# Minibinder substitutions against a Methylobacterium DUF3658 protein

A methionine projects from a helix of the target, a DUF3658 domain-containing protein from an unclassified Methylobacterium, and meets two helices of a 94-residue minibinder. Beside it runs a largely nonpolar surface with charged residues around the edge. The structures and binding effects described here all come from a prediction model, so they are plausible estimates and not measurements.

Target sequence: MDQPVAMSIADVSVAAMIDDEIMRAAKERWQKVAMITAIIIHANLRRGINDTAIAERIKLLVSLGKLEVQGNLDRMRYSEVRLPPR

Starting binder sequence: NLLWAVVALLKKQSPETRRKLLDRIARENQSPERQRIIRELRRIAARIERGEEVEEATEEAAEGFESEEERDIIADLLVQLYSIIRELAAEAAA

Modelled complex:
């Protein structure tokens, strides 16, 4: 359960790693969120990163404008994302 | 190479969990394209149940599913399987 206080240093490091993984997997062309999620899960099997954590980071990156989204973020499985065009 | 990740995940499961997973994704993924991939996963799972090596069968299946659409489907199935495993673990803990 999230708390109103700041995340721990370890939690920030895991979140930053997931963000970095997402940005490395994303391309300028539209990609299924499921493909990005599968790539990250496969690369991090030993860390136990689940799809819920990845979905939350994707939503944040979209809100920050680092990713564009096509589809409904509440139905991430049916959505696509891409790097913003330059 | 995500098909290899799916096969590795199935190998880690008990026989009953593997059956539940395959039955559930088969029910929830009705398109002919998805059913074709799930059929190959069932064939590989049968080899696992018999204690057989699956590397050659997995490689052949992976070579047969090279289109972008098929790779996207395999990725989606992997995510679905992971989610179902988490649900089953939560139910067992309840």
């Amino acid at each position: 359960m999230d708390q109103p206080v700041a995340m721990s240093i370890a939690d920030v490091s895991v979140a930053a790693m997931i963000d970095d993984e997402i940005m490395r997997a994303a391309k300028e062309r539209w990609q299924k969120v499921a493909m990005i999620t599968a790539i990250i899960i496969h690369a991090n099997l030993r860390r136990g990163i689940n799809d819920t954590a990845i979905a939350e980071r994707i939503k944040l990156l979209v809100s920050l404008g680092k990713l564009e989204v096509q589809g409904n973020l509440d139905r991430m499985r049916y959505s696509e994302v891409r790097l913003p065009p330059r | 190479n995500l098909l290899w990740a799916v096969v590795a995940l199935l190998k880690k499961q008990s026989p009953e969990t593997r059956r539940k997973l395959l039955d559930r994704i088969a029910r929830e993924n009705q398109s002919p394209e998805r059913q074709r991939i799930i059929r190959e996963l069932r064939r590989i799972a049968a080899r696992i149940e018999r204690g057989e090596e699956v590397e050659e069968a997995t490689e052949e299946a992976a070579e047969g599913f090279e289109s972008e659409e098929e790779r996207d489907i395999i990725a989606d199935l992997l995510v679905q399987l992971y989610s179902i495993i988490r649900e089953l673990a939560a139910e067992a803990a309840a």

That methionine is target Met35, and the binder approaches it with helices 1 and 5. Each step makes one substitution in the baseline, meaning the best design so far, and compares the variant with it.

## Step 1: Asp72Gln

Binder Asp72, in helix 5, rests against target Lys32. Evaluated with glutamine here, the binder is predicted to bind more strongly than the starting design, and Asp72Gln enters the baseline.

Gln72 lies against target Met35. Elsewhere, binder Leu2 gains contact with target Ile39, binder Ala8 with target Leu45, and binder Leu78 with target Ile41, while binder Val79 loses target Ala38. A neutral amide may sit more easily beside the methionine than a carboxylate does, letting both helices settle.

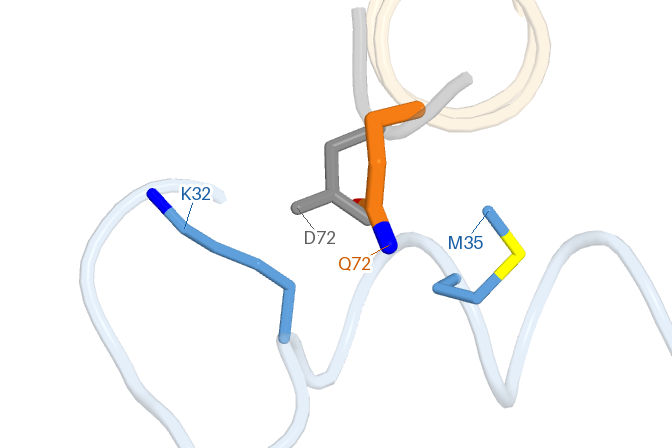
Asp72Gln is shown with the old side chain in gray, the new one in orange, and target Lys32 and Met35 in blue. The close-ups each come from a single predicted structure, whose polar contacts are dashed; some don't hold up in repeat predictions, and the text doesn't count them.

## Step 2: Tyr82Arg

Binder Tyr82, farther along helix 5, lies across target Ile41, Asn50 and Asp51. Following Tyr82Arg, the complex shows severely impaired binding in the prediction, and the baseline stands.

The variant cannot be placed reliably on the target, so its contacts are unknown. Arginine could in principle pair with the aspartate, but it probably cannot replace a broad, rigid ring where the target's helix and loop meet.

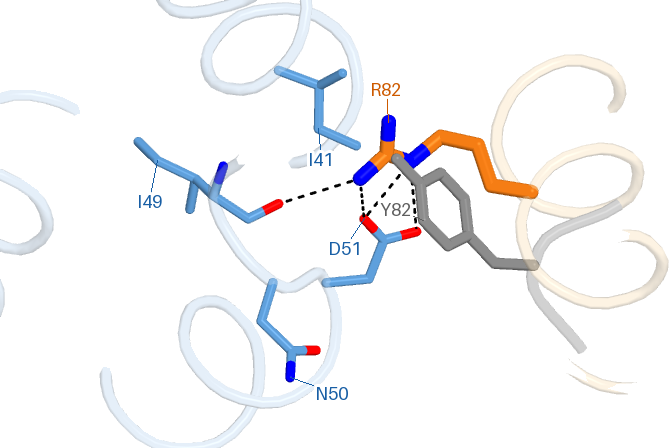
Tyr82Arg is shown with target Ile41, Ile49, Asn50 and Asp51.

## Step 3: Arg86Met

Binder Arg86, in helix 5, forms a salt bridge with target Asp51. With Arg86Met, predicted binding suffers greatly, so the arginine stays.

No dependable bound arrangement emerges. Methionine keeps much of arginine's length but has no charge, which suggests that the pairing with the aspartate is what matters.

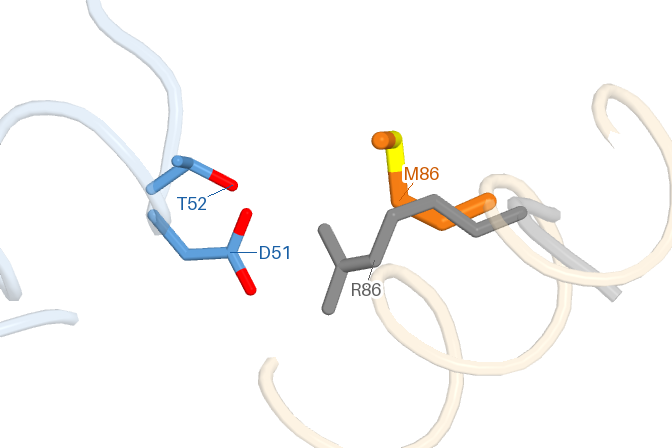
Arg86Met is laid onto the baseline's pose beside target Asp51 and Thr52.

## Step 4: Arg71Phe

Binder Arg71, in helix 5, leans on target Met35. On evaluation, the Arg71Phe variant is predicted to bind more weakly than the baseline and is set aside.

Phe71 only grazes the methionine, and binder Leu2 loses its contact with target Ile39. Aromatic rings often pair well with methionine, but this one may be too rigid to fit without disturbing the neighboring packing.

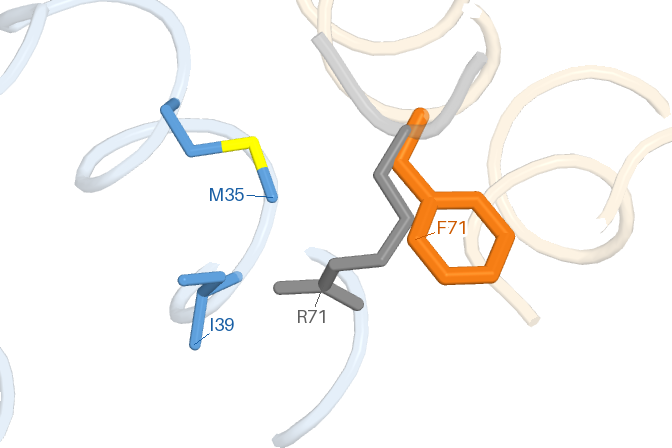
Arg71Phe is shown with target Met35 and Ile39.

## Step 5: Ala75Ile

Binder Ala75, in helix 5, sets its methyl group against target Met35. Following Ala75Ile, the modelled complex shows much poorer binding, and alanine is retained.

The prediction gives no trustworthy placement for this variant. A likely explanation is that the two proteins approach too closely here to admit a larger, branched side chain, even a nonpolar one.

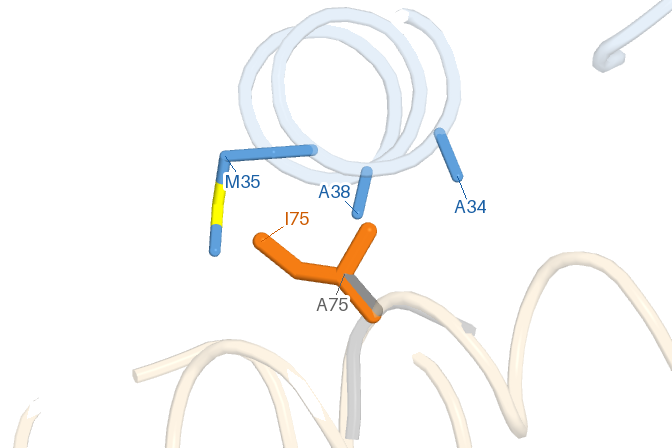
Ala75Ile is superimposed on the baseline's pose with target Ala34, Met35 and Ala38.

## Step 6: Asn1Lys

Binder Asn1, in the loop at the start of the chain, makes a backbone hydrogen bond to target His42. As for Asn1Lys, computed binding is essentially unaffected, and the baseline keeps asparagine.

Lys1 makes the same hydrogen bond. Because the backbone supplies it, the identity of the side chain probably matters little.

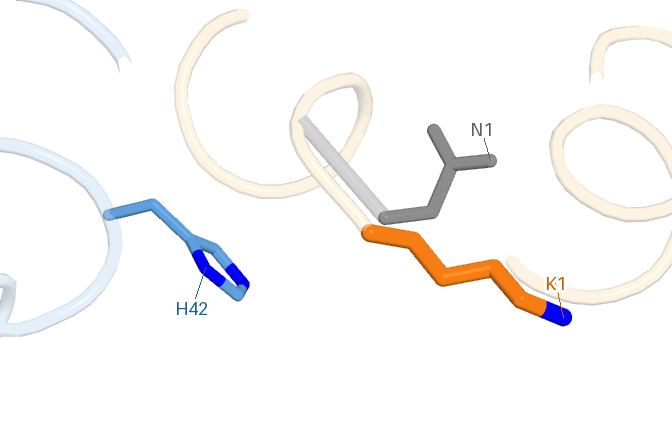
Asn1Lys is shown next to target His42.

## Step 7: Ala75Asn

Ala75Asn puts a polar amide where the binder's alanine meets target Met35. Once evaluated, this binder is expected to bind far more weakly than the baseline, which stays as it is.

Its position on the target is too uncertain to yield contacts. Asparagine and isoleucine differ in polarity but are both larger than alanine, so crowding is a plausible shared cause. Asparagine is also less favorable in a helix.

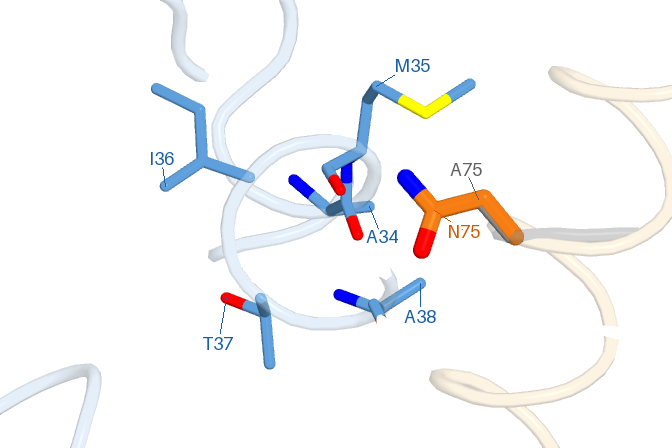
Ala75Asn is laid onto the baseline's pose with target Ala34, Met35, Ile36, Thr37 and Ala38.

## Step 8: Leu2Tyr

Binder Leu2, in helix 1, nestles among target Met35, Ala38, Ile39 and His42. Following Leu2Tyr, the complex is predicted to show sharply impaired binding, and leucine remains.

No convincing docked structure results. Leucine appears to match this mostly nonpolar patch, whereas tyrosine's longer, flat ring and hydroxyl group may not fit between the surrounding residues.

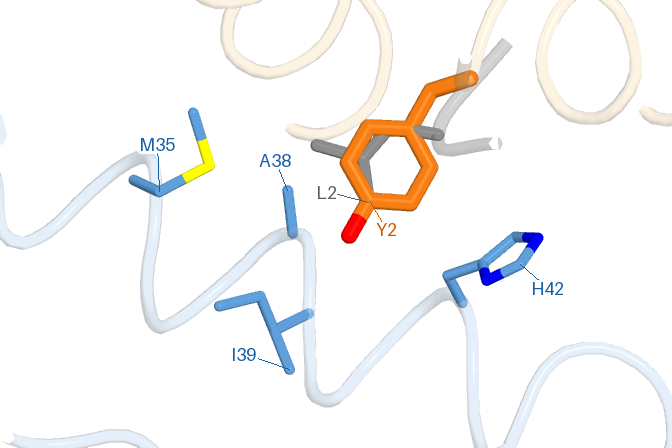
Leu2Tyr is shown among target Met35, Ala38, Ile39 and His42.

## Step 9: Arg86Gln

Arg86Gln replaces the binder arginine that pairs with target Asp51 by a neutral amide. With this substitution, modelled binding suffers heavily, and the baseline is unchanged.

The bound geometry is left unresolved. Glutamine can donate hydrogen bonds, which methionine cannot, yet it too fares badly. Polarity alone seems a poor replacement for arginine's charge and reach.

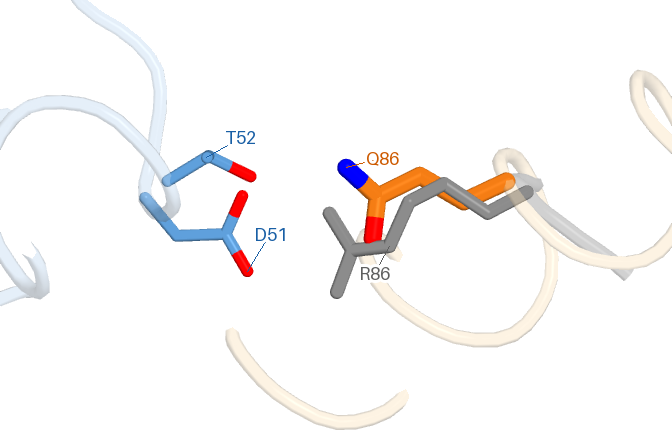
Arg86Gln is overlaid on the baseline's pose near target Asp51 and Thr52.

## Step 10: Ala75Thr

Ala75Thr modestly enlarges the binder's alanine where it touches target Met35. The evaluation predicts much weaker binding than the baseline's, so threonine is not adopted.

This variant also lacks a reliable placement. Threonine branches right beside the backbone, and even that small addition may be more than the gap between the helices can hold.

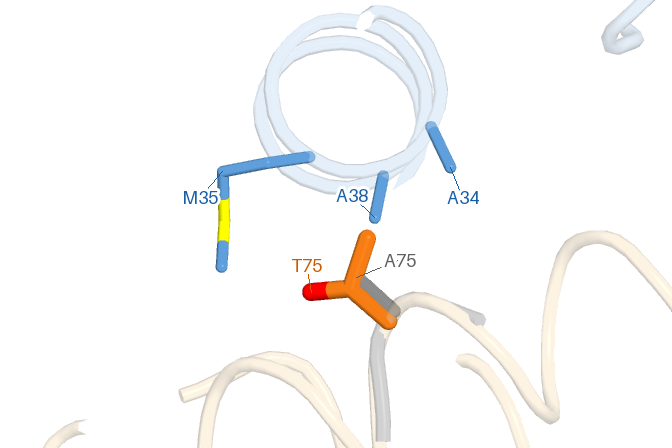
Ala75Thr is laid onto the baseline's pose with target Ala34, Met35 and Ala38.

## Step 11: Arg71Gln

Arg71Gln shortens and neutralizes the binder arginine that lies against target Met35. Following this substitution, the complex shows improved predicted binding, and Gln71 joins Gln72 in the baseline.

Gln71 only brushes the methionine, while binder Glu68 regains a salt bridge with target Arg29 that the starting design also has. Phenylalanine likewise removes the charge and loosens the methionine contact, so neither change alone explains the gain. A flexible, neutral polar side chain may simply interfere least with its neighbors.

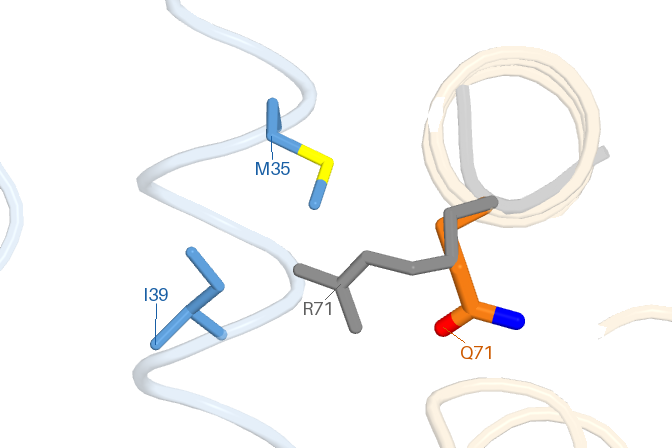
Arg71Gln is shown with target Met35 and Ile39.

## Step 12: Ser83Glu

Binder Ser83, in helix 5, has no consistent contact with the target. In the case of Ser83Glu, predicted binding improves, and the substitution is carried forward with both glutamines.

Glu83 forms a salt bridge with Arg77, in a target loop, and binder Val79 picks up contact with target Thr37. Glutamate presumably has the length and charge to engage a partner beyond serine's reach.

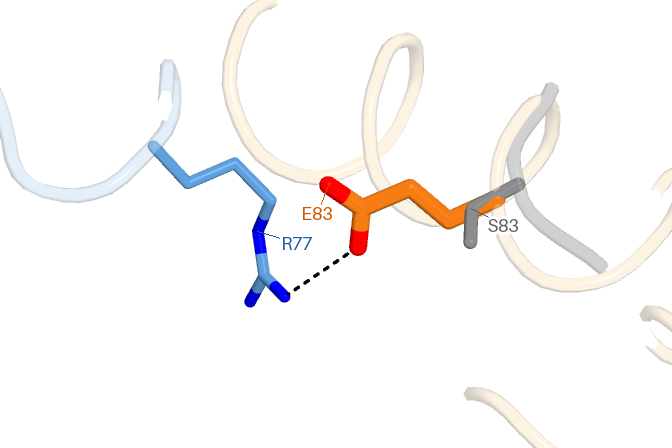
Ser83Glu is shown beside target Arg77.

## Step 13: Ala75Ile

Ala75Ile is now made in a baseline that includes Gln71 and Glu83, where binder Ala75 still sits against target Met35. Evaluated in this setting, the variant is predicted to bind far more weakly, and alanine stays.

Again no credible complex is obtained. The added salt bridge apparently cannot make up for what looks like a lack of room.

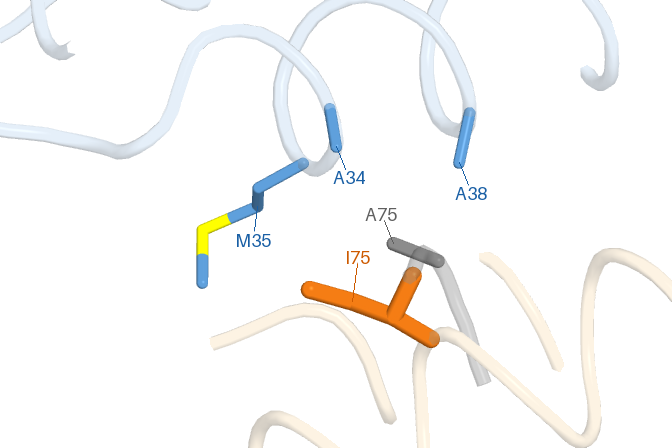
Ala75Ile is shown with target Ala34, Met35 and Ala38.

## Step 14: Gln72Asn

In the current baseline, binder Gln72 makes only glancing contact with target Met35. Following Gln72Asn, the complex shows about the same computed binding, so glutamine is kept.

Asn72 touches the methionine just as lightly. Asparagine is close in size to the original aspartate, which suggests that the benefit in step 1 owes more to losing the charge than to gaining length, although the backgrounds differ.

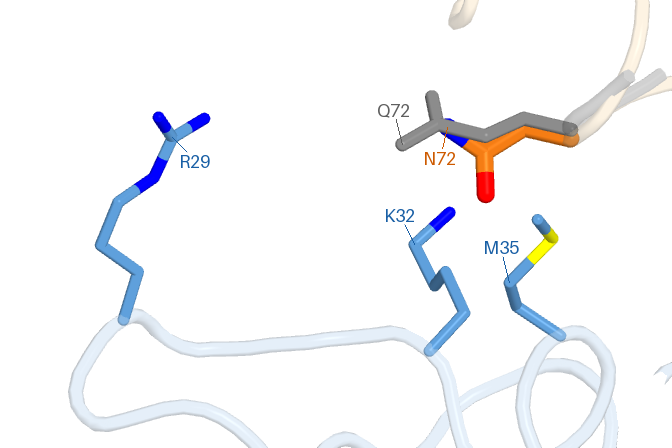
Gln72Asn is shown with target Arg29, Lys32 and Met35.

## Step 15: Arg86Leu

Arg86Leu puts a nonpolar, helix-favoring residue at the binder position that bridges to target Asp51. Here predicted binding suffers badly, and the baseline keeps arginine.

The salt bridge is gone, and Leu86 merely skims target Thr52. Leucine, methionine and glutamine all lack a positive charge, which is the simplest explanation for their similar outcomes.

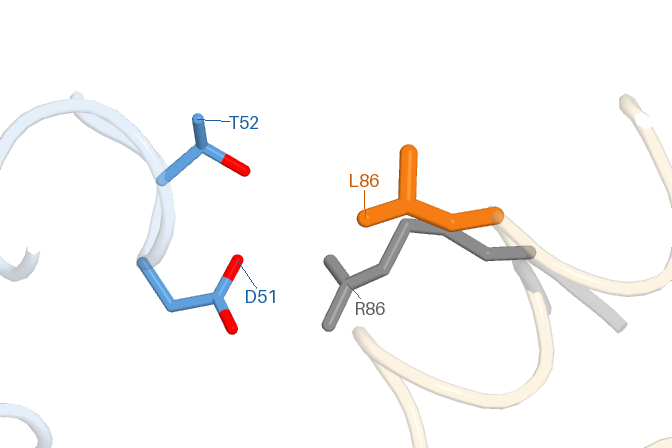
Arg86Leu is shown with target Asp51 and Thr52.

## Step 16: Asp76Ala

Binder Asp76, in helix 5, forms a salt bridge with target Arg77. On evaluation, the Asp76Ala variant is expected to bind about as strongly as the baseline and is not carried forward.

Ala76 has only faint contact with target Ala34 and Arg77, while binder Gln72 settles against target Met35. The bridge may be dispensable because binder Glu83 also pairs with that arginine, or alanine's preference for helices may offset the loss.

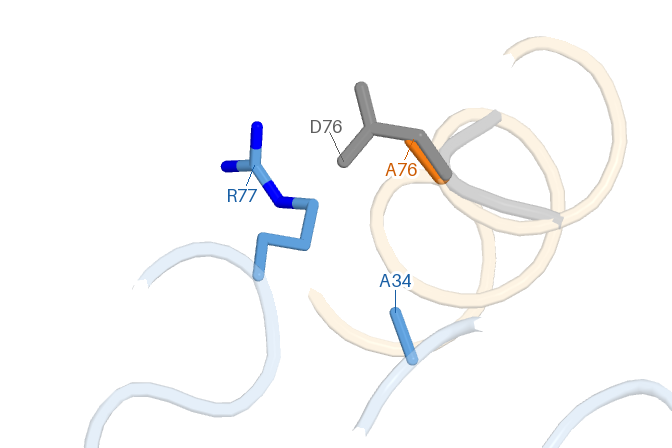
Asp76Ala is shown with target Ala34 and Arg77.

## Step 17: Asp76Leu

Asp76Leu exchanges the same binder aspartate, paired with target Arg77, for a bulkier nonpolar residue. Following the exchange, modelled binding is practically unchanged, and aspartate stays in the baseline.

Leu76 rests against the arginine with no charge pairing. Together with the alanine result, this suggests a position that tolerates changes in both size and charge, at least while binder Glu83 is present.

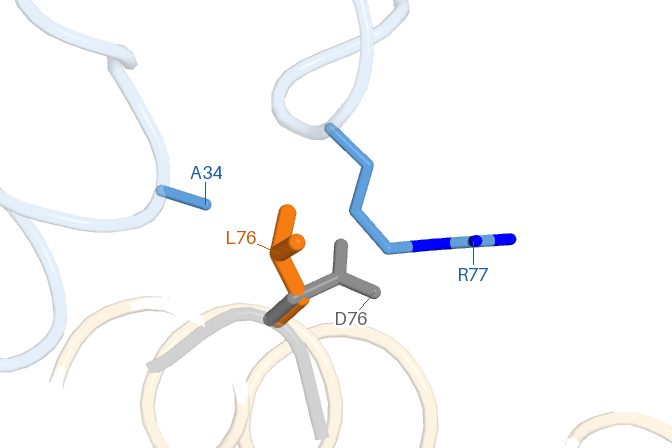
Asp76Leu is shown with target Ala34 and Arg77.

## Step 18: Glu83Asp

Binder Glu83 forms a salt bridge with target Arg77, and Glu83Asp keeps its charge on a side chain one carbon shorter. With this substitution, predicted binding suffers, so glutamate is retained.

Asp83 loses the bridge and lies close to target Asp51, another negative charge. The shorter side chain seems to trade an attraction for a repulsion.

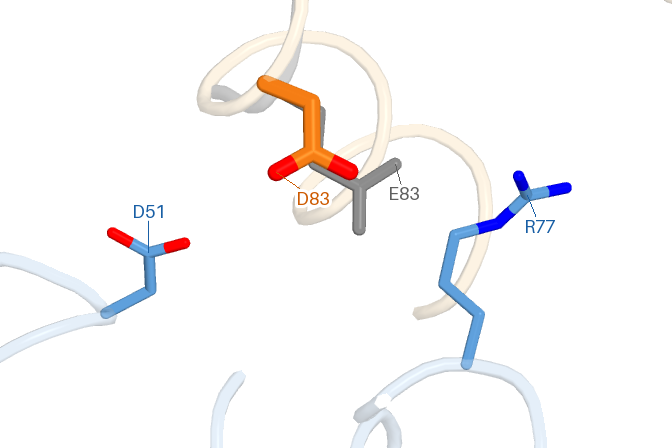
Glu83Asp is shown with target Asp51 and Arg77.

## Arg71Gln, Asp72Gln and Ser83Glu together

The best design of the series carries these three substitutions, all in helix 5. It is predicted to bind far better than the starting design, and its interface is modelled with confidence.

Final binder sequence: NLLWAVVALLKKQSPETRRKLLDRIARENQSPERQRIIRELRRIAARIERGEEVEEATEEAAEGFESEEEQQIIADLLVQLYEIIRELAAEAAA

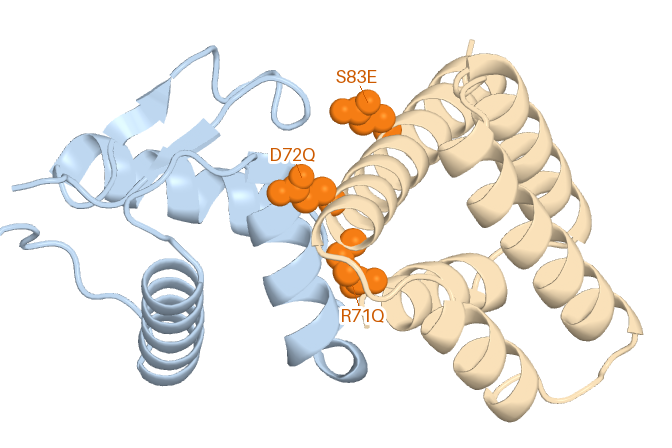
The whole final complex is shown with the target in pale blue, the binder in pale orange, and the side chains changed by Arg71Gln, Asp72Gln and Ser83Glu as orange spheres.

## What this target wants from a binder

The predictions favor a close nonpolar fit along the target helix that carries Met35. On the binder, that means leucine at position 2, a residue as small as alanine at 75, and tyrosine at 82 to span target Ile41, Asn50 and Asp51. Binder Ala5, Ala8, Leu78, Val79 and Gln80 complete the contact surface, though no substitution tests them.

Beside this patch, the predictions favor long side chains of complementary charge: binder Arg86 for target Asp51, and binder Glu83 for target Arg77. Near target Met35 they prefer neutral amides, with glutamine at binder position 71 and either glutamine or asparagine at 72. Binder positions 1 and 76 accept the alternatives tried with little predicted effect.

The largest predicted losses, and so the main things to avoid, come from enlarging binder Ala75, making position 86 neutral, or placing tyrosine at 2 or arginine at 82. Phenylalanine at 71 and aspartate at 83 carry smaller but clear predicted costs.